The starting design is a nanobody that sits against a largely helical surface of its target, a transcriptional regulator from Actinomycetes.

Target sequence: MRRLGELEAEIMDCLWKWGRPATVREVVDDINAHRPAAYTTVMTVATILYNKGWLTREKQGQAWLYTPVRSREAYSAALMEDALAASEDRSAALVHFVEGMTDDEVSALREALRSTGRGL

Starting nanobody: DVQLVESGGGLVNPGGSLRLSCAASGRISDDDIIGWFRQAPGKEREFVVAILGDLALQDAVSLEGRFTISRDNAKNTVYLQINSLRPEDTAVYYCASARYDGDGGFPYPEKYDYWGQGTLVTVSS

Here is the predicted structure of the unmutated complex.
């Protein structure tokens, strides 16, 4: 899976934090609160994200409403899978990953394994 | 490395049309941006339009629909169709390529890694 570029990440961050469909105008206004971003540039990159399957869209009046295809957590999980797949020894990579975890993270991992039925 | 060669420039009358070609020596993938820039005498390079896959990438500046970009994968070539030519369109036109990186930088010349040598378009006054 390809990592998001800077503007792509900003667009996705807006949509993920709102948790609802949104227009390019709403995204542009949010980004411009922190740095200048041209409407046409943001619209173009949102269209690219749509064409590449990152967003769905639905017409409402004269504007498109965009929605992420994946949650932020599903995207993060896909990145983690790619990183693991790049390892020559996946079991060793997992051991190192777990050894670096905080106690809170280990507890979360145990709960995830139990709740998904993948615990051993 | 990709080599880009522009062609199709020349002298045209106002109101005329011209099609520029950008032939690439290497394969252009769907993740490569091919952009057209122009440079009039004494001015900075100006973004015209770019293409990523089948999607035209435009900036805010009005071109009034006079510029159309297209791609022929079989010929590994990108085209710029220029209609209703005006004297202010007189410039050297360059094509350029870059890998799409998702940062929104496609209108800026410094984001492009490979450049053609340019083709001169002259619109008679």
């Amino acid at each position: 899976m390809r990592r998001l570029g800077e503007l792509e990440a900003e667009i996705m961050d807006c949509l993920w934090k709102w948790g609802r469909p949104a227009t390019v105008r709403e995204v542009v206004d949010d980004i411009n609160a922190h740095r200048p971003a041209a409407y046409t540039t943001v619209m173009t990159v949102a269209t690219i994200l749509y064409n590449k399957g990152w967003l769905t869209r639905e017409k409402q009046g004269q504007a498109w409403l965009y929605t992420p295809v994946r949650s932020r957590e599903a995207y993060s999980a896909a990145l983690m899978e790619d990183a693991l797949a790049a390892s020559e020894d996946r079991s060793a990579a997992l051991v190192h990953f777990v050894e670096g975890m905080t106690d809170d993270e280990v507890s979360a991992l145990r709960e995830a394994l139990r709740s998904t039925g993948r615990g051993l | 490395d990709v080599q880009l060669v522009e062609s199709g420039g020349g002298l045209v009358n106002p109101g005329g049309s011209l099609r520029l070609s950008c032939a690439a020596s290497g394969r252009i993938s769907d993740d490569d941006i091919i952009g057209w820039f122009r440079q009039a005498p004494g001015k900075e390079r100006e973004f015209v339009v770019a293409i990523l896959g089948d999607l035209a990438l435009q900036d805010a500046v009005s071109l009034e629909g006079r510029f159309t970009i297209s791609r022929d994968n079989a010929k590994n070539t990108v085209y710029l169709q220029i209609n209703s030519l005006r004297p202010e369109d007189t410039a050297v036109y360059y094509c350029a390529s870059a890998r799409y990186d998702g940062d929104g930088g496609f209108p800026y010349p410094e984001k492009y890694d490979y450049w053609g040598q340019g083709t001169l378009v002259t619109v008679s006054s």

All structures and outcomes described here come from computation, and none has been measured in an experiment. Residues are numbered sequentially along each chain, not by an antibody scheme.

In the binder's CDR2, Leu52, Leu55 and Leu57 gather around target Ile48, with Leu55 also reaching target Thr47 and Leu57 target Thr44. In CDR3, Tyr100 lies against target Glu8 and Ile48 and hydrogen-bonds to the glutamate, Gly102 bonds backbone to backbone with target Leu7 and Glu8, and Phe106 rests on target Thr44. Asp31 of CDR1 forms a salt bridge with target Lys52, and framework Ala60 makes a backbone hydrogen bond to target Thr40. Each mutant is built from and compared with the baseline, the best design up to that point.

Mutating binder Tyr100 to Phe is predicted to weaken binding greatly. The ring stays, but the hydroxyl available to target Glu8 is gone, and the nanobody can no longer be placed with confidence. This suggests that a ring alone is not enough here.

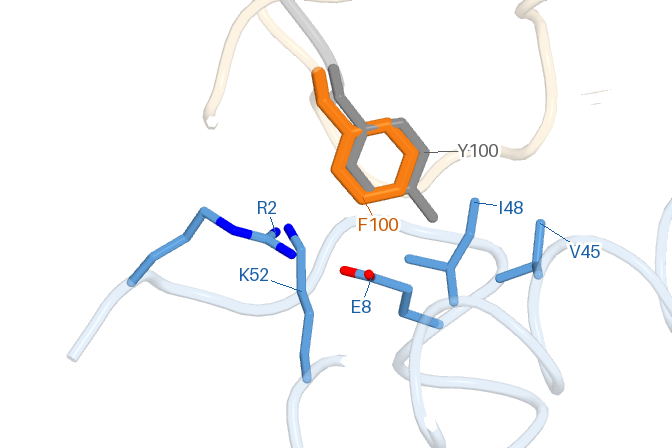
Binder Tyr100 to Phe near target Glu8 and Ile48, with the old side chain in gray, the new one in orange and target residues in blue. The close-ups each come from a single predicted structure, whose polar contacts are dashed; only those that persist from model to model count as bonds in the text.

For the Tyr100 to Asn mutant, the modelled interface binds far worse, again without a reliable pose. Asparagine can form hydrogen bonds, but it is probably too short to span target Glu8 and Ile48 as tyrosine does.

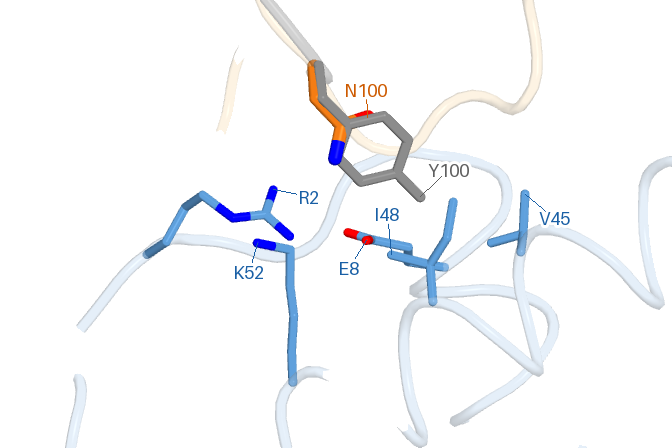
Binder Tyr100 to Asn, overlaid on the baseline pose, with target Glu8, Val45 and Ile48.

With binder Asp103 changed to Gln, affinity is expected to decrease. The aspartate only grazes target Glu6 and Leu7, whereas glutamine settles against Glu6. The closer contact does not explain the loss, and Asp103 stays.

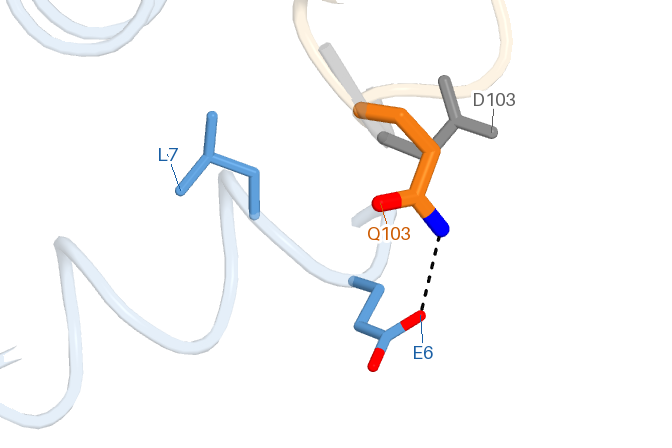
Binder Asp103 to Gln beside target Glu6 and Leu7.

Together, binder Gly102 to Ala and Gly104 to Arg are predicted to weaken binding sharply. In the baseline, Gly102 bonds to the target's main chain and Gly104 brushes target Leu7, Thr41 and Val45. The mutant has no dependable placement. The loop may lack room for side chains, though neither mutation can be blamed separately.

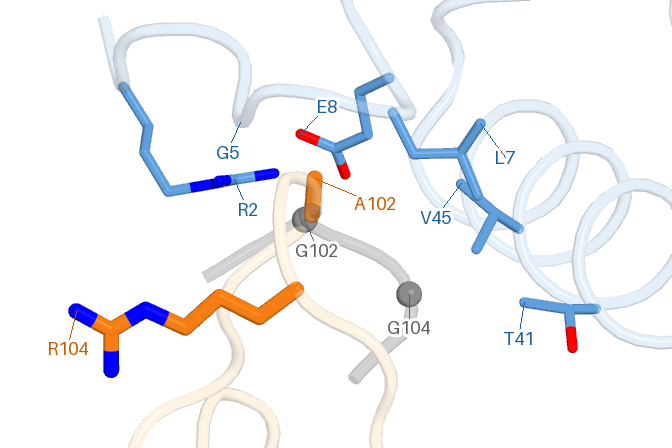
Binder Gly102 to Ala and Gly104 to Arg, overlaid on the baseline pose, with target Leu7, Glu8, Thr41 and Val45.

For the Asp101 to Gln mutant, the computed interface binds better. This CDR3 residue makes only glancing contact, with target Arg2, Gly5 and Glu6 before and just the latter two afterward, but neighboring Gly102 gains a main-chain hydrogen bond with target Glu6. Removing a negative charge near the target's glutamates may let the loop sit closer. Gln101 joins the baseline.

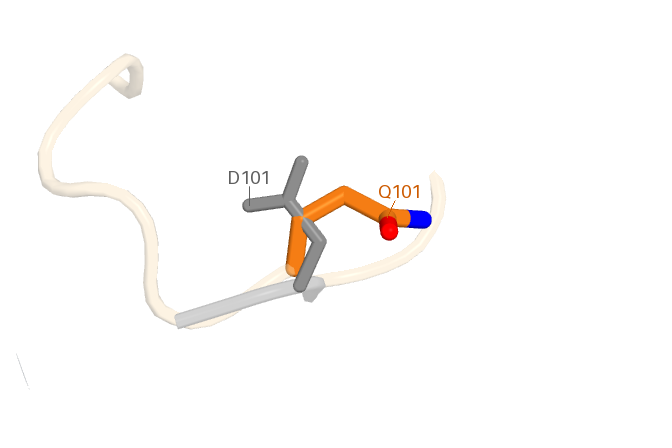
Binder Asp101 to Gln, with no target residue near enough to be drawn.

If binder Tyr100 becomes Trp, affinity is expected to fall steeply. The tyrosine's contacts with target Glu8 and Ile48 give way to an uncertain pose. With Phe and Asn also disfavored, the site seems to prefer tyrosine's particular combination of ring size and polar tip.

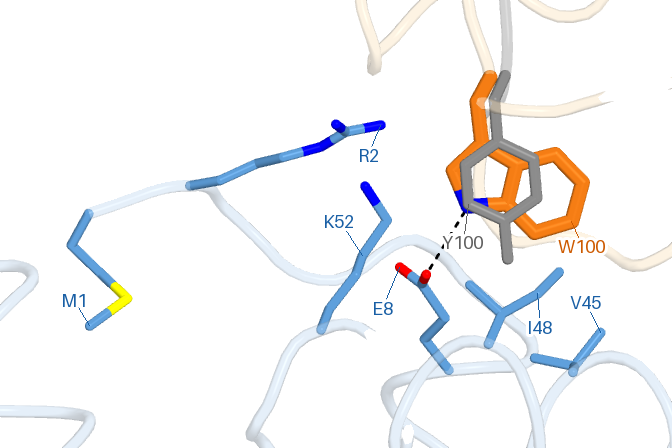
Binder Tyr100 to Trp among target Arg2, Glu8, Ile48 and Lys52.

Binder Asp59 to Leu, in CDR2, has little predicted effect on binding. Aspartate makes a backbone hydrogen bond to target Thr40 and another hydrogen bond to Thr41. Leucine instead leans on both threonines, while binder Gln58 loses a backbone bond to target Thr44. Threonine offers a methyl as well as a hydroxyl, so packing may compensate for the lost bonds. The baseline keeps Asp59.

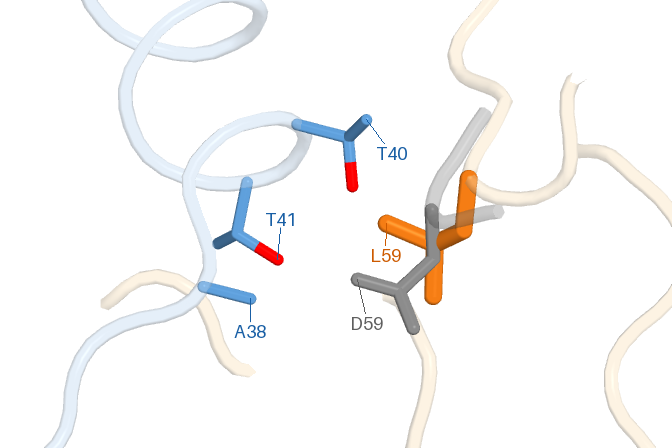
Binder Asp59 to Leu beside target Ala38, Thr40 and Thr41.

For the Asp31 to Trp mutant, the modelled interface binds about as well as before. In this baseline, binder Asp31 only skims target Lys52. Tryptophan lies against target Arg2 and Lys52, as aromatic rings often do with basic side chains, but binder Asp59 loses its backbone bond to target Thr40. Gain and loss may cancel, and the mutation is not kept.

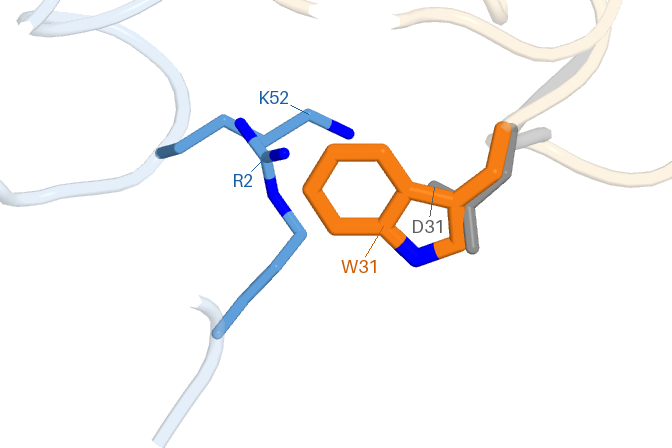
Binder Asp31 to Trp with target Arg2 and Lys52.

On mutation of binder Gly102 to Arg, affinity is expected to drop markedly. Glycine's backbone pairs with that of target Glu6, Leu7 and Glu8, while the arginine mutant finds no convincing pose. So close an approach probably leaves no space for a long side chain, even one that complements the nearby acids.

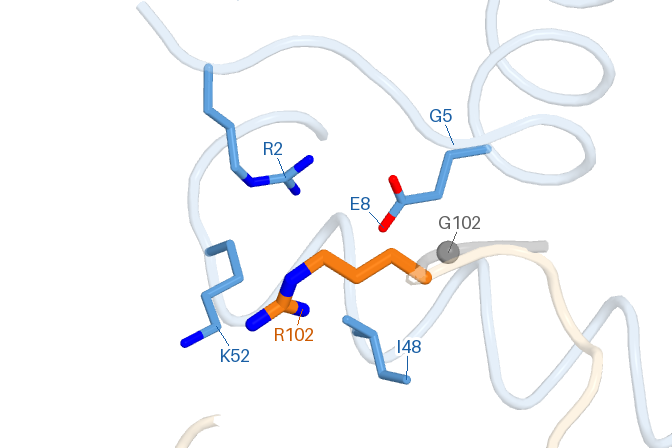
Binder Gly102 to Arg near target Arg2, Gly5 and Glu8.

Combining binder Asp59 to Asn with Gln101 to Asn leaves predicted binding essentially unchanged. Asn59 preserves the bonds to target Thr40 and Thr41, which suggests that they need no charge. Asn101 remains peripheral, brushing target Arg2, Gly5 and Glu8 where glutamine brushes Gly5 and Glu6. Neither mutation is carried forward.

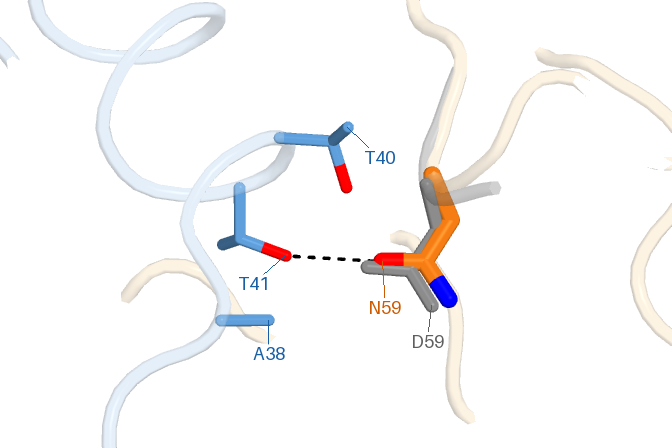
Binder Asp59 to Asn beside target Ala38, Thr40 and Thr41.

For the mutant carrying Gly102 to Lys and Gly104 to Asn, the computed interface binds much worse. The binder's glycines lie along target Glu6 to Glu8 and near Thr41 and Val45, and without them no trustworthy pose emerges. Crowding is again plausible, but the pair does not reveal what position 104 tolerates alone.

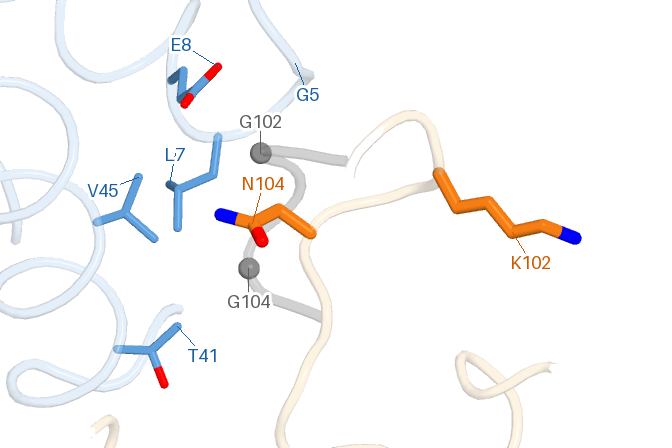
Binder Gly102 to Lys and Gly104 to Asn, overlaid on the baseline pose, with target Leu7, Glu8, Thr41 and Val45.

With binder Phe106 changed to Ser, affinity is expected to decrease. The ring covers target Thr41 and Thr44, whereas serine keeps no lasting contact. Binder Gln58 and Asp59 also lose their backbone bonds to the target, although Leu55 gains packing against target Asn51. The ring appears to help seat the adjacent CDR2 segment, and it stays in the baseline.

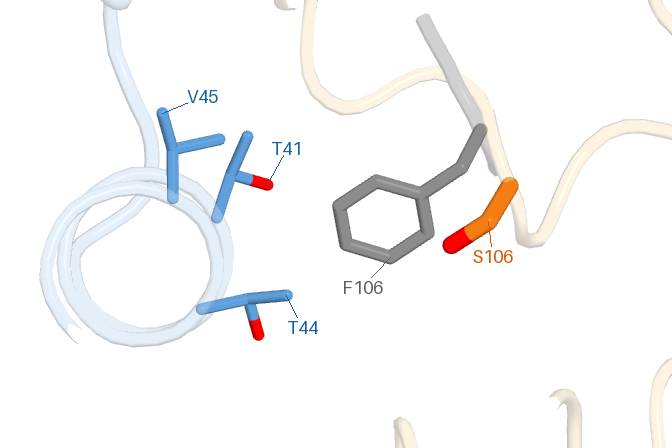
Binder Phe106 to Ser with target Thr41, Thr44 and Val45.

Binder Gly102 to Gln is predicted to weaken binding severely. The backbone pairing with target Glu6 to Glu8 gives way to an unresolved placement. Because glutamine is neutral, positive charge alone is unlikely to explain this position's sensitivity.

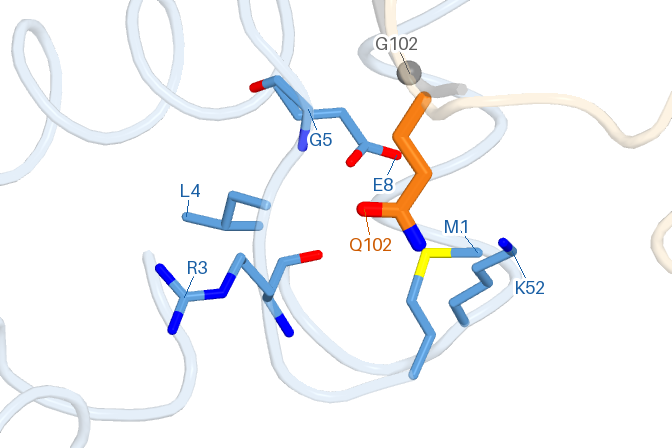
Binder Gly102 to Gln, overlaid on the baseline pose, near target Leu4, Gly5 and Glu8.

For the Gly102 to Phe mutant, the modelled interface binds far worse, with no credible pose to replace the same backbone pairing. Charged, polar and aromatic replacements all fare alike, which points to a need for glycine's small size or its unusual backbone freedom.

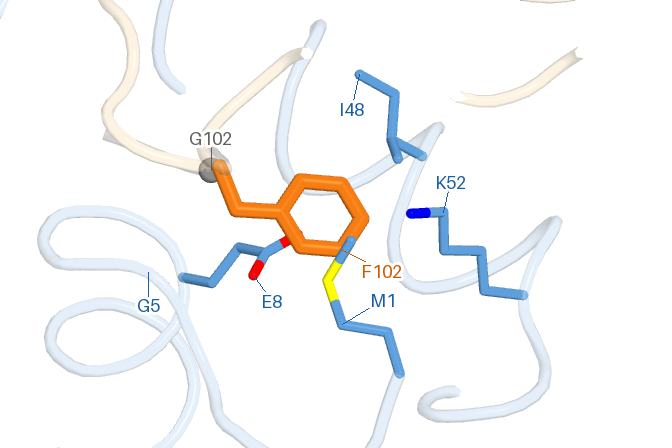
Binder Gly102 to Phe, overlaid on the baseline pose, near target Gly5, Glu8 and Ile48.

If binder Gly53 becomes Trp, affinity is expected to increase. This CDR2 glycine has no persistent contact, while the indole reaches target Asn51 and Lys52, extending the interface along the helix that carries Ile48. The added surface apparently outweighs the loss of binder Asp59's backbone bond to target Thr40. Trp53 joins Gln101 in the baseline.

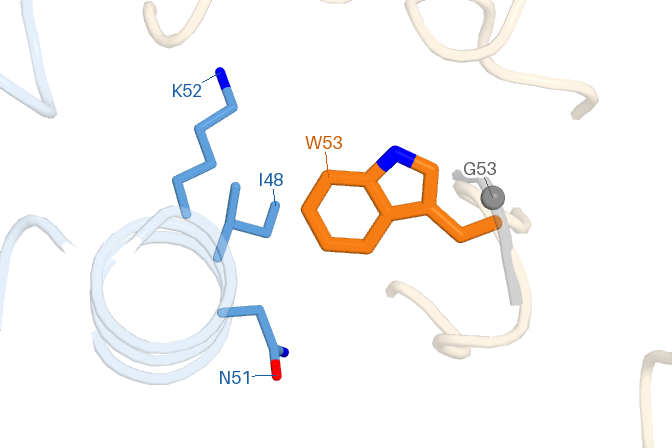
Binder Gly53 to Trp with target Ile48, Asn51 and Lys52.

Pairing binder Tyr100 to Asn with Gly102 to Arg is predicted to weaken binding greatly. Both original residues hold target Glu8, and the double mutant cannot be positioned reliably. Each mutation is also strongly disfavored alone in an earlier baseline, and there is no sign that one rescues the other.

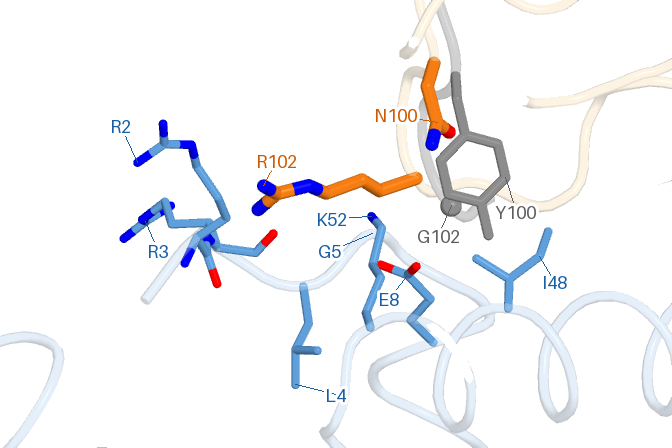
Binder Tyr100 to Asn and Gly102 to Arg, overlaid on the baseline pose, with target Arg2, Glu8 and Ile48.

For the Leu52 to Glu mutant, the computed interface binds much worse. The binder's leucine presses against target Ile48, and with glutamate the pose becomes uncertain. Burying a carboxylate against a hydrocarbon side chain probably costs more than nearby target Lys52 can repay.

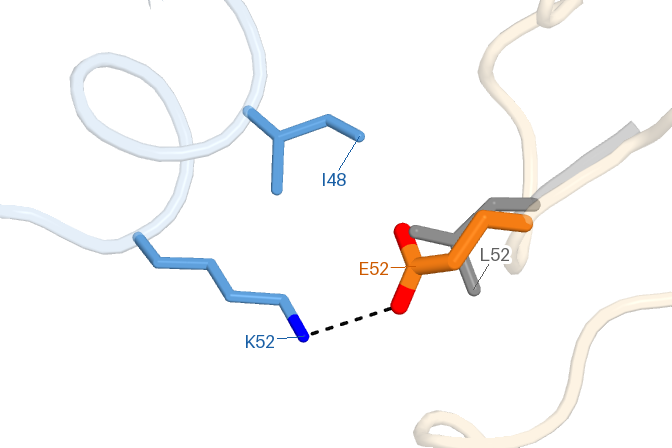
Binder Leu52 to Glu beside target Ile48 and Lys52.

With binder Leu52 to Met and Phe106 to Tyr, affinity is expected to rise. Methionine maintains the nonpolar contact with target Ile48. Tyrosine still covers target Thr41 and Thr44 and adds a hydrogen bond to Thr44, although neither mutation is tested alone, so the gain belongs to the pair. Binder Tyr100 meanwhile loses both its bond to and its packing against target Glu8, so that contact may not be the whole reason tyrosine is preferred there. Both mutations are kept.

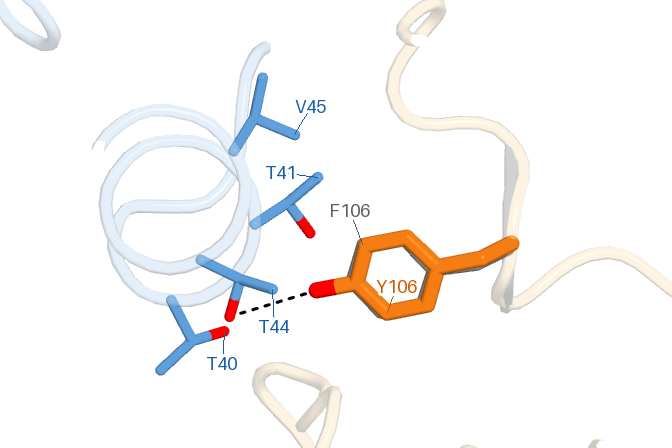
Binder Phe106 to Tyr with target Thr40, Thr41, Thr44 and Val45.

This mutant is the best design overall, carrying Leu52 to Met, Gly53 to Trp, Asp101 to Gln and Phe106 to Tyr. It is predicted to bind far better than the starting nanobody, with moderate confidence in the modelled interface.

Final nanobody: DVQLVESGGGLVNPGGSLRLSCAASGRISDDDIIGWFRQAPGKEREFVVAIMWDLALQDAVSLEGRFTISRDNAKNTVYLQINSLRPEDTAVYYCASARYQGDGGYPYPEKYDYWGQGTLVTVSS

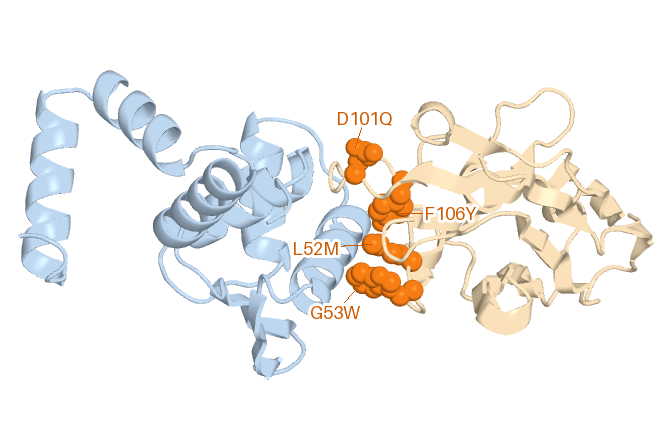
The whole final complex, with the target in pale blue, the binder in pale orange and side chains that differ from the start as orange spheres.

Against this target, the predictions favor a binder that surrounds target Ile48 with nonpolar surface, supplied here by Met52, Leu55, Leu57 and the ring of Tyr100, with Trp53 extending the patch to target Asn51 and Lys52. They favor glycine at binder position 102, for backbone pairing with target Glu6 to Glu8, next to a neutral amide at 101. They also favor an aromatic ring at binder position 106 over target Thr41 and Thr44, and tyrosine specifically at 100, which in the final model also makes a backbone bond to target Arg2. Binder positions 31 and 59 accept the replacements tried without benefit. The changes the predictions disfavor are a side chain at 102, replacement of Tyr100, an acid at 52, glutamine at 103 and a small residue such as serine at 106.